The target was UPF0235 protein GH141_03730, from bacteria.

Target sequence: MRLIQVRVVTRASRRRVEELGRDCFKVRVHSAPERGLANAEVKELLARYFGIPRSSVSLIKGERSRNKAFALDIPQDSRKITAHKKED

Starting nanobody, numbered sequentially along its chain: EVQLVESGGGLVQPGGSLRLSCAASDYTISFILMGWYRQAPGKGREFVAAITDDGKTLYADSVKGRFTISRDNSKNTVYLQMNSLRAEDTAVYYCAAWSEERGFRQYWGQGTQVTVSS

The predicted pose of the binder on its target:
């Protein structure tokens, strides 16, 4: 399990996941912030970015905040997980 | 400037118990999450446990049922009760805290050694 911090930008023109630092991400979503739609879209983008099922992405804190904490059900070797590592 | 200070580490026999504490030097800062990570020799740092400011807890599968996390928000202190310790729990244990204040900051302690050995 990895624990990550996510800053959410709602109503963005482009969807994007950007790594800001170790276990810290900025996620841009189309959705407005209400009715949990942004949270669901953030989960979708994180799942795709890490290559894991949506059920493996859990919102831990910040349901109504732009600053959120998520738990990822993935192997704990966190240094090698991100798709942005250049080691292919 | 915020410092996290761990205490309670040490040498213990398998099956034994330890209680770790971590206190923030500046108790005016609100942490949305406090927790513990550990790093064994030759391994990456791994998540152990976390607790939110409203009391939600998370545990790594390897420690569930053996470790209990708690916090005292009035003292900005997090605790880790470690029971039924095993050799594979040997590591440096790091306190971590996350704040929305001061730009979405992460704070780390210097670590405390836990050694489980016969």

All structures and rankings here were computed, so each effect of a substitution is a prediction, not a measurement.

## Design 1

Asp54Glu/Gly103Ser ranked lower than the starting nanobody. In CDR2, the longer Glu54 kept the salt bridge to target Lys61, while Ser103 in CDR3 only grazed target Gln5. Binder Gln106 lost its hydrogen bond to the backbone of target Arg22, so little was gained to offset a loss.

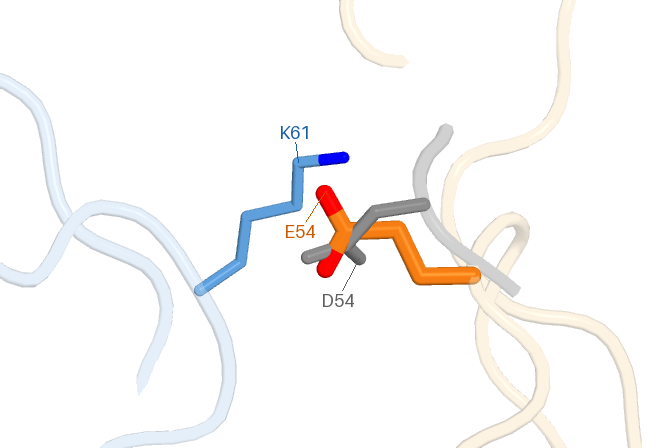
Asp54Glu beside target Lys61, with the old side chain gray, the new one orange and the target blue. Only one of the repeated predictions is pictured each time, with dashes for its possible hydrogen bonds; the discussion ignores those that don't recur across predictions.

## Design 2

Ile32Trp/Tyr59Phe/Phe104Trp also ranked below the start. In CDR1, Trp32 extended its contacts from target Lys61 to Gln5 and Ala69. Trp104 in CDR3 kept the phenylalanine's partners, target Gln5, Val6, Cys24 and Asn67, and added Arg7. However, Phe59 lost a faint contact with target Met1, and the Gln106 hydrogen bond disappeared. Wider contact alone was not enough.

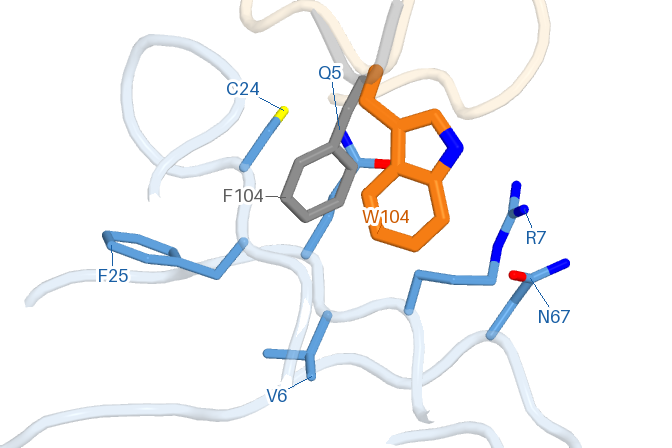
Phe104Trp near target Gln5, Arg7, Cys24 and Asn67, with the old binder laid onto the new pose.

## Design 3

With Ile32Arg/Leu33Ala/Asp54Asn, the ranking fell far lower. The complex could not be modelled reliably. The substitutions put a positive charge where Ile32 had met target Lys61, removed a negative charge from beside that lysine, and shortened the side chain touching target Leu3. Any of these may have hurt.

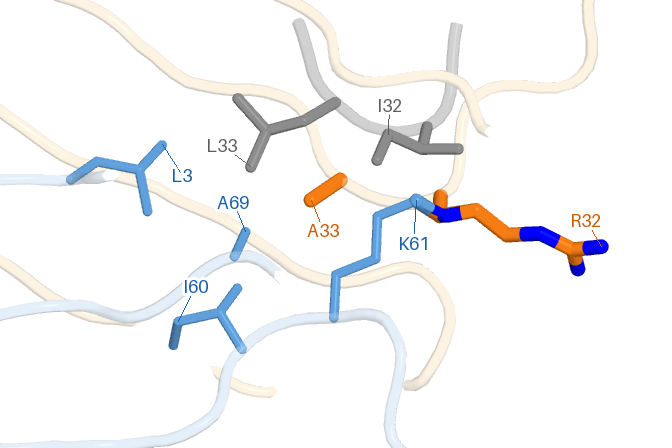
Leu33Ala and Ile32Arg with target Leu3, Ile60, Lys61 and Ala69.

## Design 4

Asp53Asn/Asp54Asn/Arg105Leu ranked lower than the start. Both CDR2 aspartates had formed salt bridges with target Lys61. Neutral Asn53 kept a hydrogen bond and Asn54 hardly reached it, suggesting that the lysine favored a charged partner. Leu105 in CDR3, like the arginine, only brushed target Gln5.

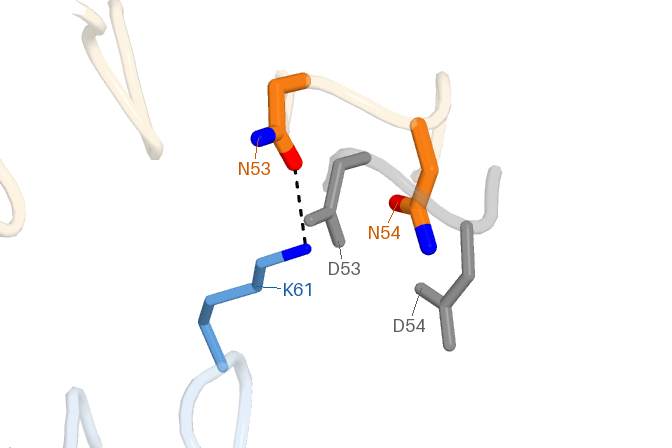
Asp53Asn and Asp54Asn beside target Lys61.

## Design 5

A lower ranking followed Leu58Ile/Tyr59Thr/Phe104Leu. In CDR2, Ile58 kept target Ile60 and added Met1, which Thr59 no longer reached. Leu104 retained target Gln5 and Asn67 but lost Val6 and Cys24, perhaps because it covered less surface than an aromatic ring.

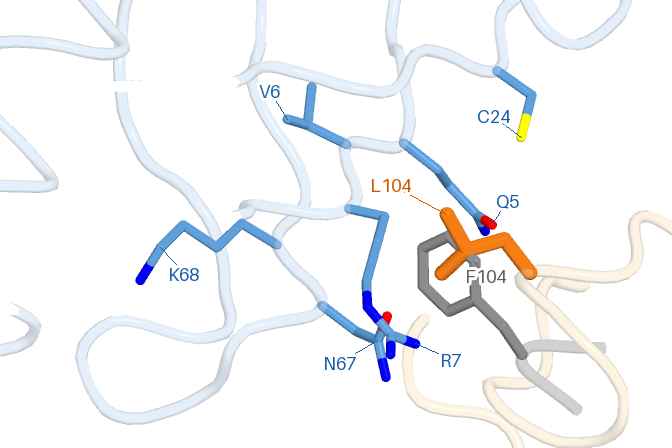
Phe104Leu among target Gln5, Val6, Cys24 and Asn67.

## Design 6

Glu101Asp/Gln106Leu, both in CDR3, ranked lower than the start. No dependable binding arrangement emerged. Glu101 had lacked a stable partner, whereas Gln106 had bonded to the backbone of target Arg22. Leucine's side chain cannot form hydrogen bonds, which offered one possible explanation.

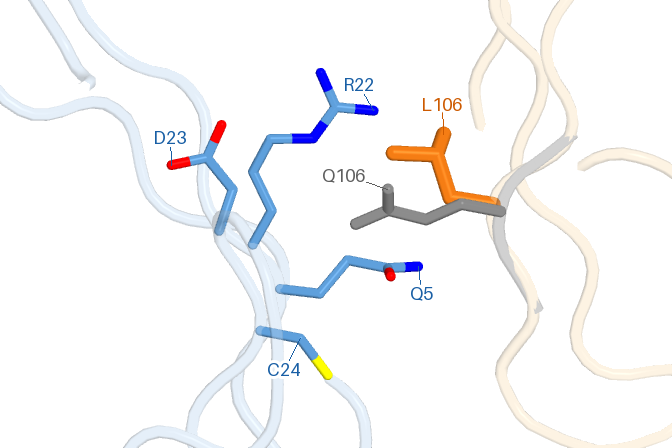
Gln106Leu near target Arg22 and Asp23, with the variant laid onto the earlier design's pose.

## Design 7

The CDR3 pair Glu100Val/Phe104Tyr ranked lower as well. Val100 still lay against target Asn67. Tyr104 hydrogen-bonded to that asparagine and reached target Arg7, but gave up Val6 and Cys24. The new polar contact may not have repaid the lost packing.

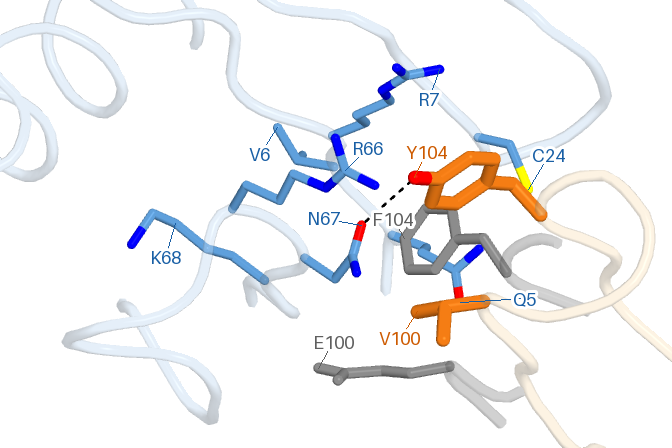
Phe104Tyr and Glu100Val near target Gln5, Arg7 and Asn67.

## Design 8

Ala50Ile/Leu58Ile/Glu100Val ranked about level with the start, which remained the best design so far. The binder settled differently, with Ile50 in CDR2 against hydrophobic target Met1 and Leu3, and Ile58 still on Ile60. Meanwhile, Val100 left target Asn67, and binder Trp98 lost target Ile4 and Gln5. Gains and losses apparently balanced.

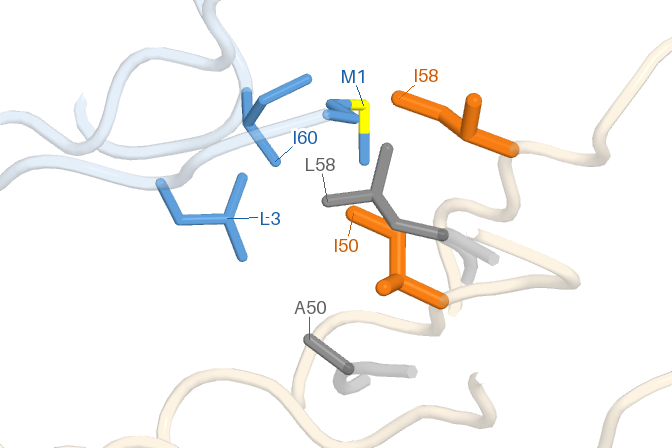
Leu58Ile and Ala50Ile with target Met1, Leu3 and Ile60.

## Design 9

Leu58Val/Arg102Asp/Phe104Trp ranked higher and became the best design so far. The binder repositioned, and Trp104 lay across target Gln5, Lys61, Gly62, Asn67, Lys68 and Ala69. Val58 touched target Met1 as well as Ile60, and binder Lys56 bonded to the backbone of target Leu59. Asp102 in CDR3 had no consistent partner, though its charge may have suited the nearby basic residues. Since Trp104 had also appeared in the lower-ranked design 2, any benefit probably depended on its context.

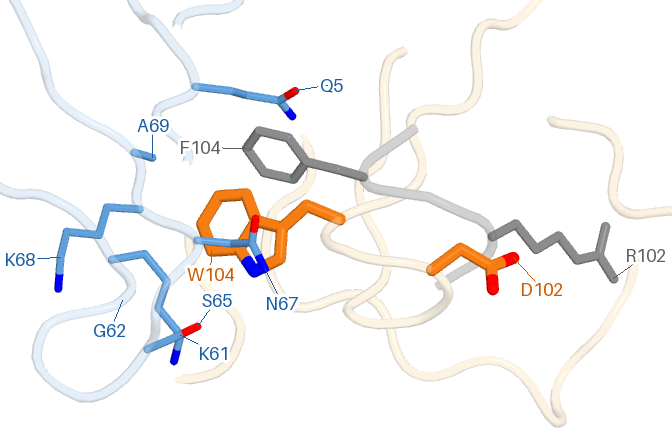
Phe104Trp and Arg102Asp near target Gln5, Lys61, Asn67, Lys68 and Ala69.

## Design 10

Added to design 9, Ile32Trp/Thr52Trp/Trp98Tyr ranked lower. Trp32 left target Lys61 for Asn67, Trp52 in CDR2 covered Lys61 and Ala69, and Tyr98 in CDR3 added Cys24 to its Gln5 contact. The binder moved, perhaps to accommodate two bulky rings. Its Asp54 replaced Asp53 in the salt bridge, and its Lys56 hydrogen bond broke.

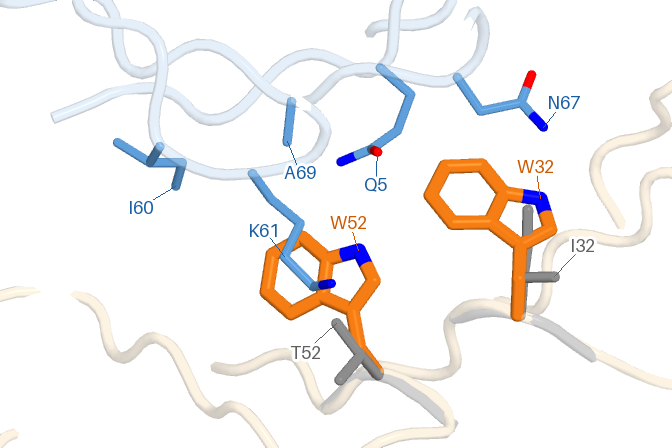
Thr52Trp and Ile32Trp near target Lys61, Asn67 and Ala69, with the old binder laid onto the new pose.

## Design 11

Ile32Ser/Thr52Val/Tyr59Ile ranked below design 9. Val52 preserved the threonine's contact with target Lys61, but small, polar Ser32 lost it, and Ile59 no longer brushed target Met1. Binder Lys56 also lost its hydrogen bond. These losses seemingly outweighed the return of binder Leu33 and Trp98 to target Leu3.

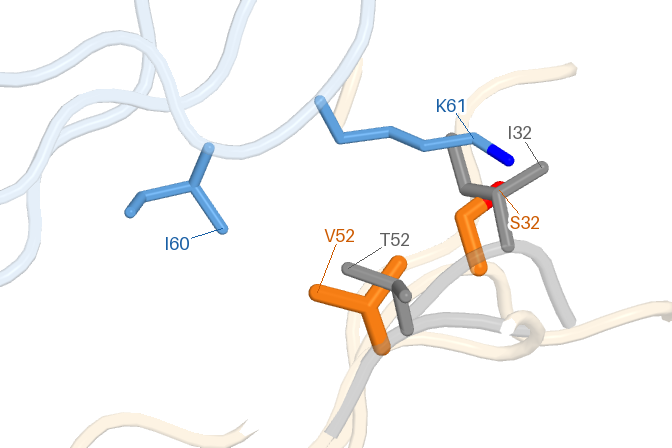
Thr52Val and Ile32Ser beside target Ile60 and Lys61.

## Design 12

Asp53Glu/Lys56Asn/Gly103Ile ranked far lower than design 9. Glu53 kept the salt bridge to target Lys61, but the shorter Asn56 lost the bond to target Leu59, and Ile103 found no partner. The binder sat differently, with Trp104 off the lysine. Replacing flexible glycine with a branched residue may have strained CDR3.

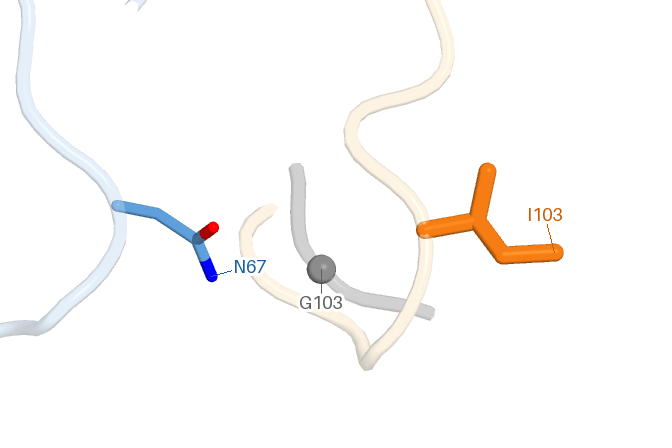
Gly103Ile near target Asn67.

## Design 13

The ranking was lower than design 9 for Lys56Arg/Tyr59Asn/Trp98Tyr. Arg56 bonded to the backbone of target Ile60 instead of Leu59, and Asn59 kept a marginal contact with target Met1. Tyr98 lost target Gln5, suggesting that the larger tryptophan spanned this strand better.

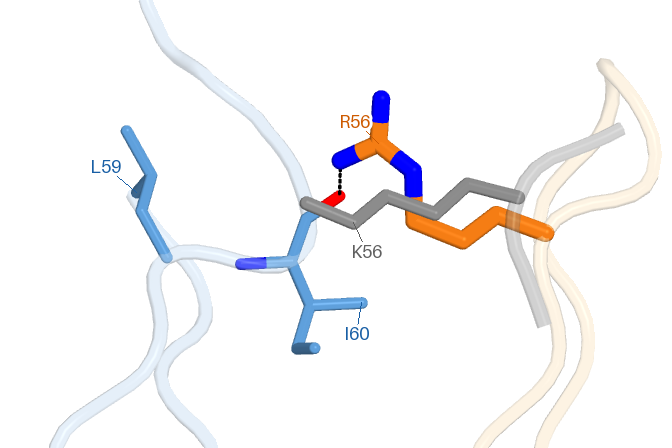
Lys56Arg beside target Leu59 and Ile60.

## Design 14

Ile32Pro/Glu101Gly/Gly103Ser ranked higher than design 9 and replaced it as the best design so far. Pro32 kept a nonpolar contact with target Lys61. Where Glu101 had been unengaged, the backbone of Gly101 hydrogen-bonded to target Asn67, possibly helped by glycine's conformational freedom. Ser103 only skimmed target Arg7 and Asn67. Binder Trp98 regained target Leu3 and bonded to Gln5, although Trp104 lost target Lys61 and Ala69.

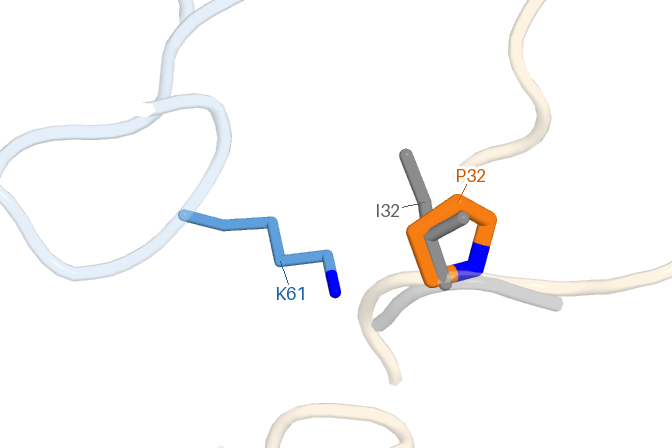
Ile32Pro beside target Lys61.

## Design 15

Made from design 14, Pro32Asn/Ser103Thr/Trp104Tyr ranked far lower. Asn32 still touched target Lys61, and Thr103 remained peripheral. Tyr104, however, moved to target Arg7 and Cys24, abandoning the tryptophan's packing with Gln5, Asn67 and Lys68 and its bond to the Lys68 backbone. Tyrosine probably could not reproduce the indole ring's fit. Binder Glu100 also lost target Ser65 and Asn67.

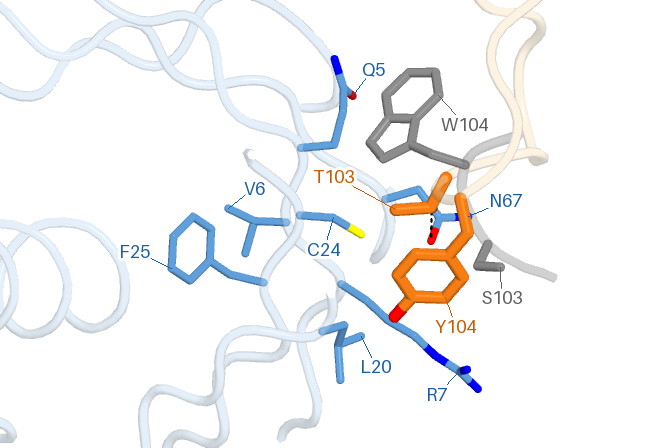
Trp104Tyr and Ser103Thr near target Gln5, Arg7, Cys24 and Asn67.

## Design 16

Ser99Ala/Arg105Ile ranked higher than design 14 and was carried forward. Neither CDR3 position contacted the target consistently, before or after. Binder Leu33 lost target Leu3, and binder Trp98 lost its hydrogen bond, so the contacts did not explain the gain.

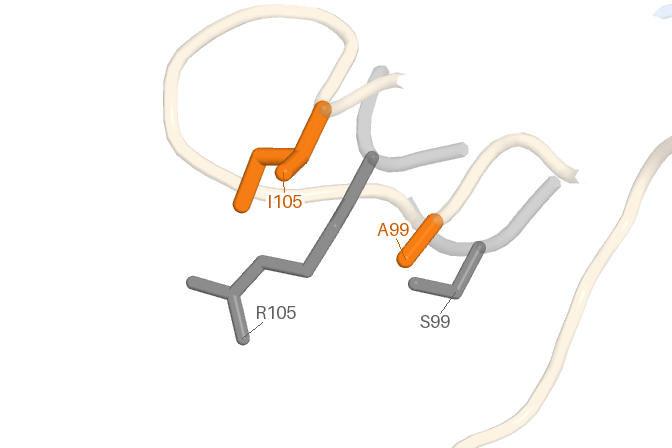
Ser99Ala and Arg105Ile, with no target residue close enough to be drawn.

## Design 17

Val58Met/Tyr59Met/Trp104Glu ranked far below design 16. The predicted placement became unreliable. Val58 had nestled against target Met1, Ile60 and Ala71, while Tyr59 had been marginal. Glutamate could hardly replace the broad ring of Trp104, a plausible cause, though the methionines may have contributed.

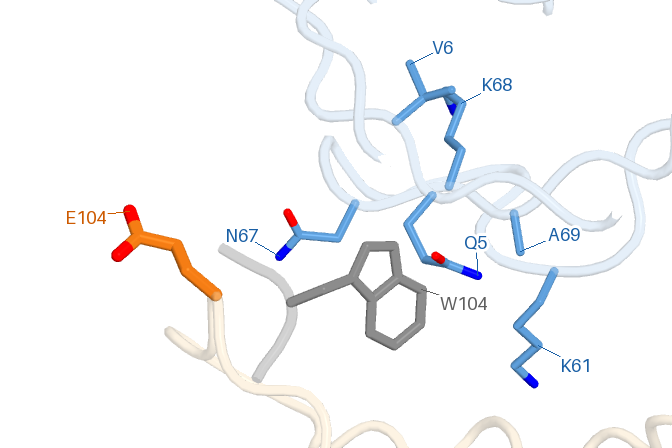
Trp104Glu near target Gln5, Asn67 and Lys68, with the variant laid onto the earlier design's pose.

## What the predictions favored

Design 16 was the best overall, ranking far higher than the start with a confidently modelled interface. It carried Ile32Pro/Leu58Val/Ser99Ala/Glu101Gly/Arg102Asp/Gly103Ser/Phe104Trp/Arg105Ile.

Final sequence: EVQLVESGGGLVQPGGSLRLSCAASDYTISFPLMGWYRQAPGKGREFVAAITDDGKTVYADSVKGRFTISRDNSKNTVYLQMNSLRAEDTAVYYCAAWAEGDSWIQYWGQGTQVTVSS

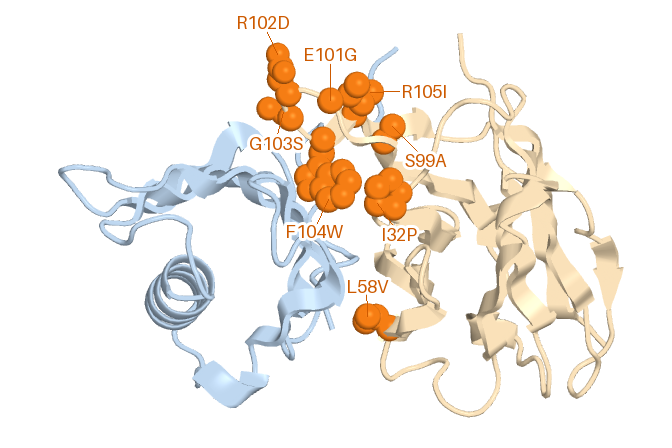
The final complex, with the target pale blue, the binder pale orange and the side chains that differ from the start as orange spheres.

No substitution was tested alone, so individual preferences remained inferences. The predictions favored large aromatic side chains across the target's strands: Trp104 against Gln5, Asn67 and Lys68, and Trp98 against Leu3 and Gln5. Binder Val58 and framework Phe47 supplied hydrophobic cover for the patch formed by target Met1, Leu3, Ile60 and Ala71, with binder Lys56 also resting on Ile60.

Target Lys61 was best served by an acidic partner, Asp53, flanked by compact Pro32 and Thr52. Polar groups in CDR3 suited the target's loop and adjoining strand. Glu100 bonded to target Ser65 and the Gly101 backbone to Asn67, while Asp102 ultimately formed a salt bridge with target Arg66 and bonded through its backbone to Arg7 and Arg66.

The rankings argued against bulky or positive residues at binder position 32, neutralizing the CDR2 aspartates, branched residues at 103, and exchanging either interface tryptophan for something smaller. Every design that replaced binder Tyr59 also ranked lower, although its faint contact did not explain why.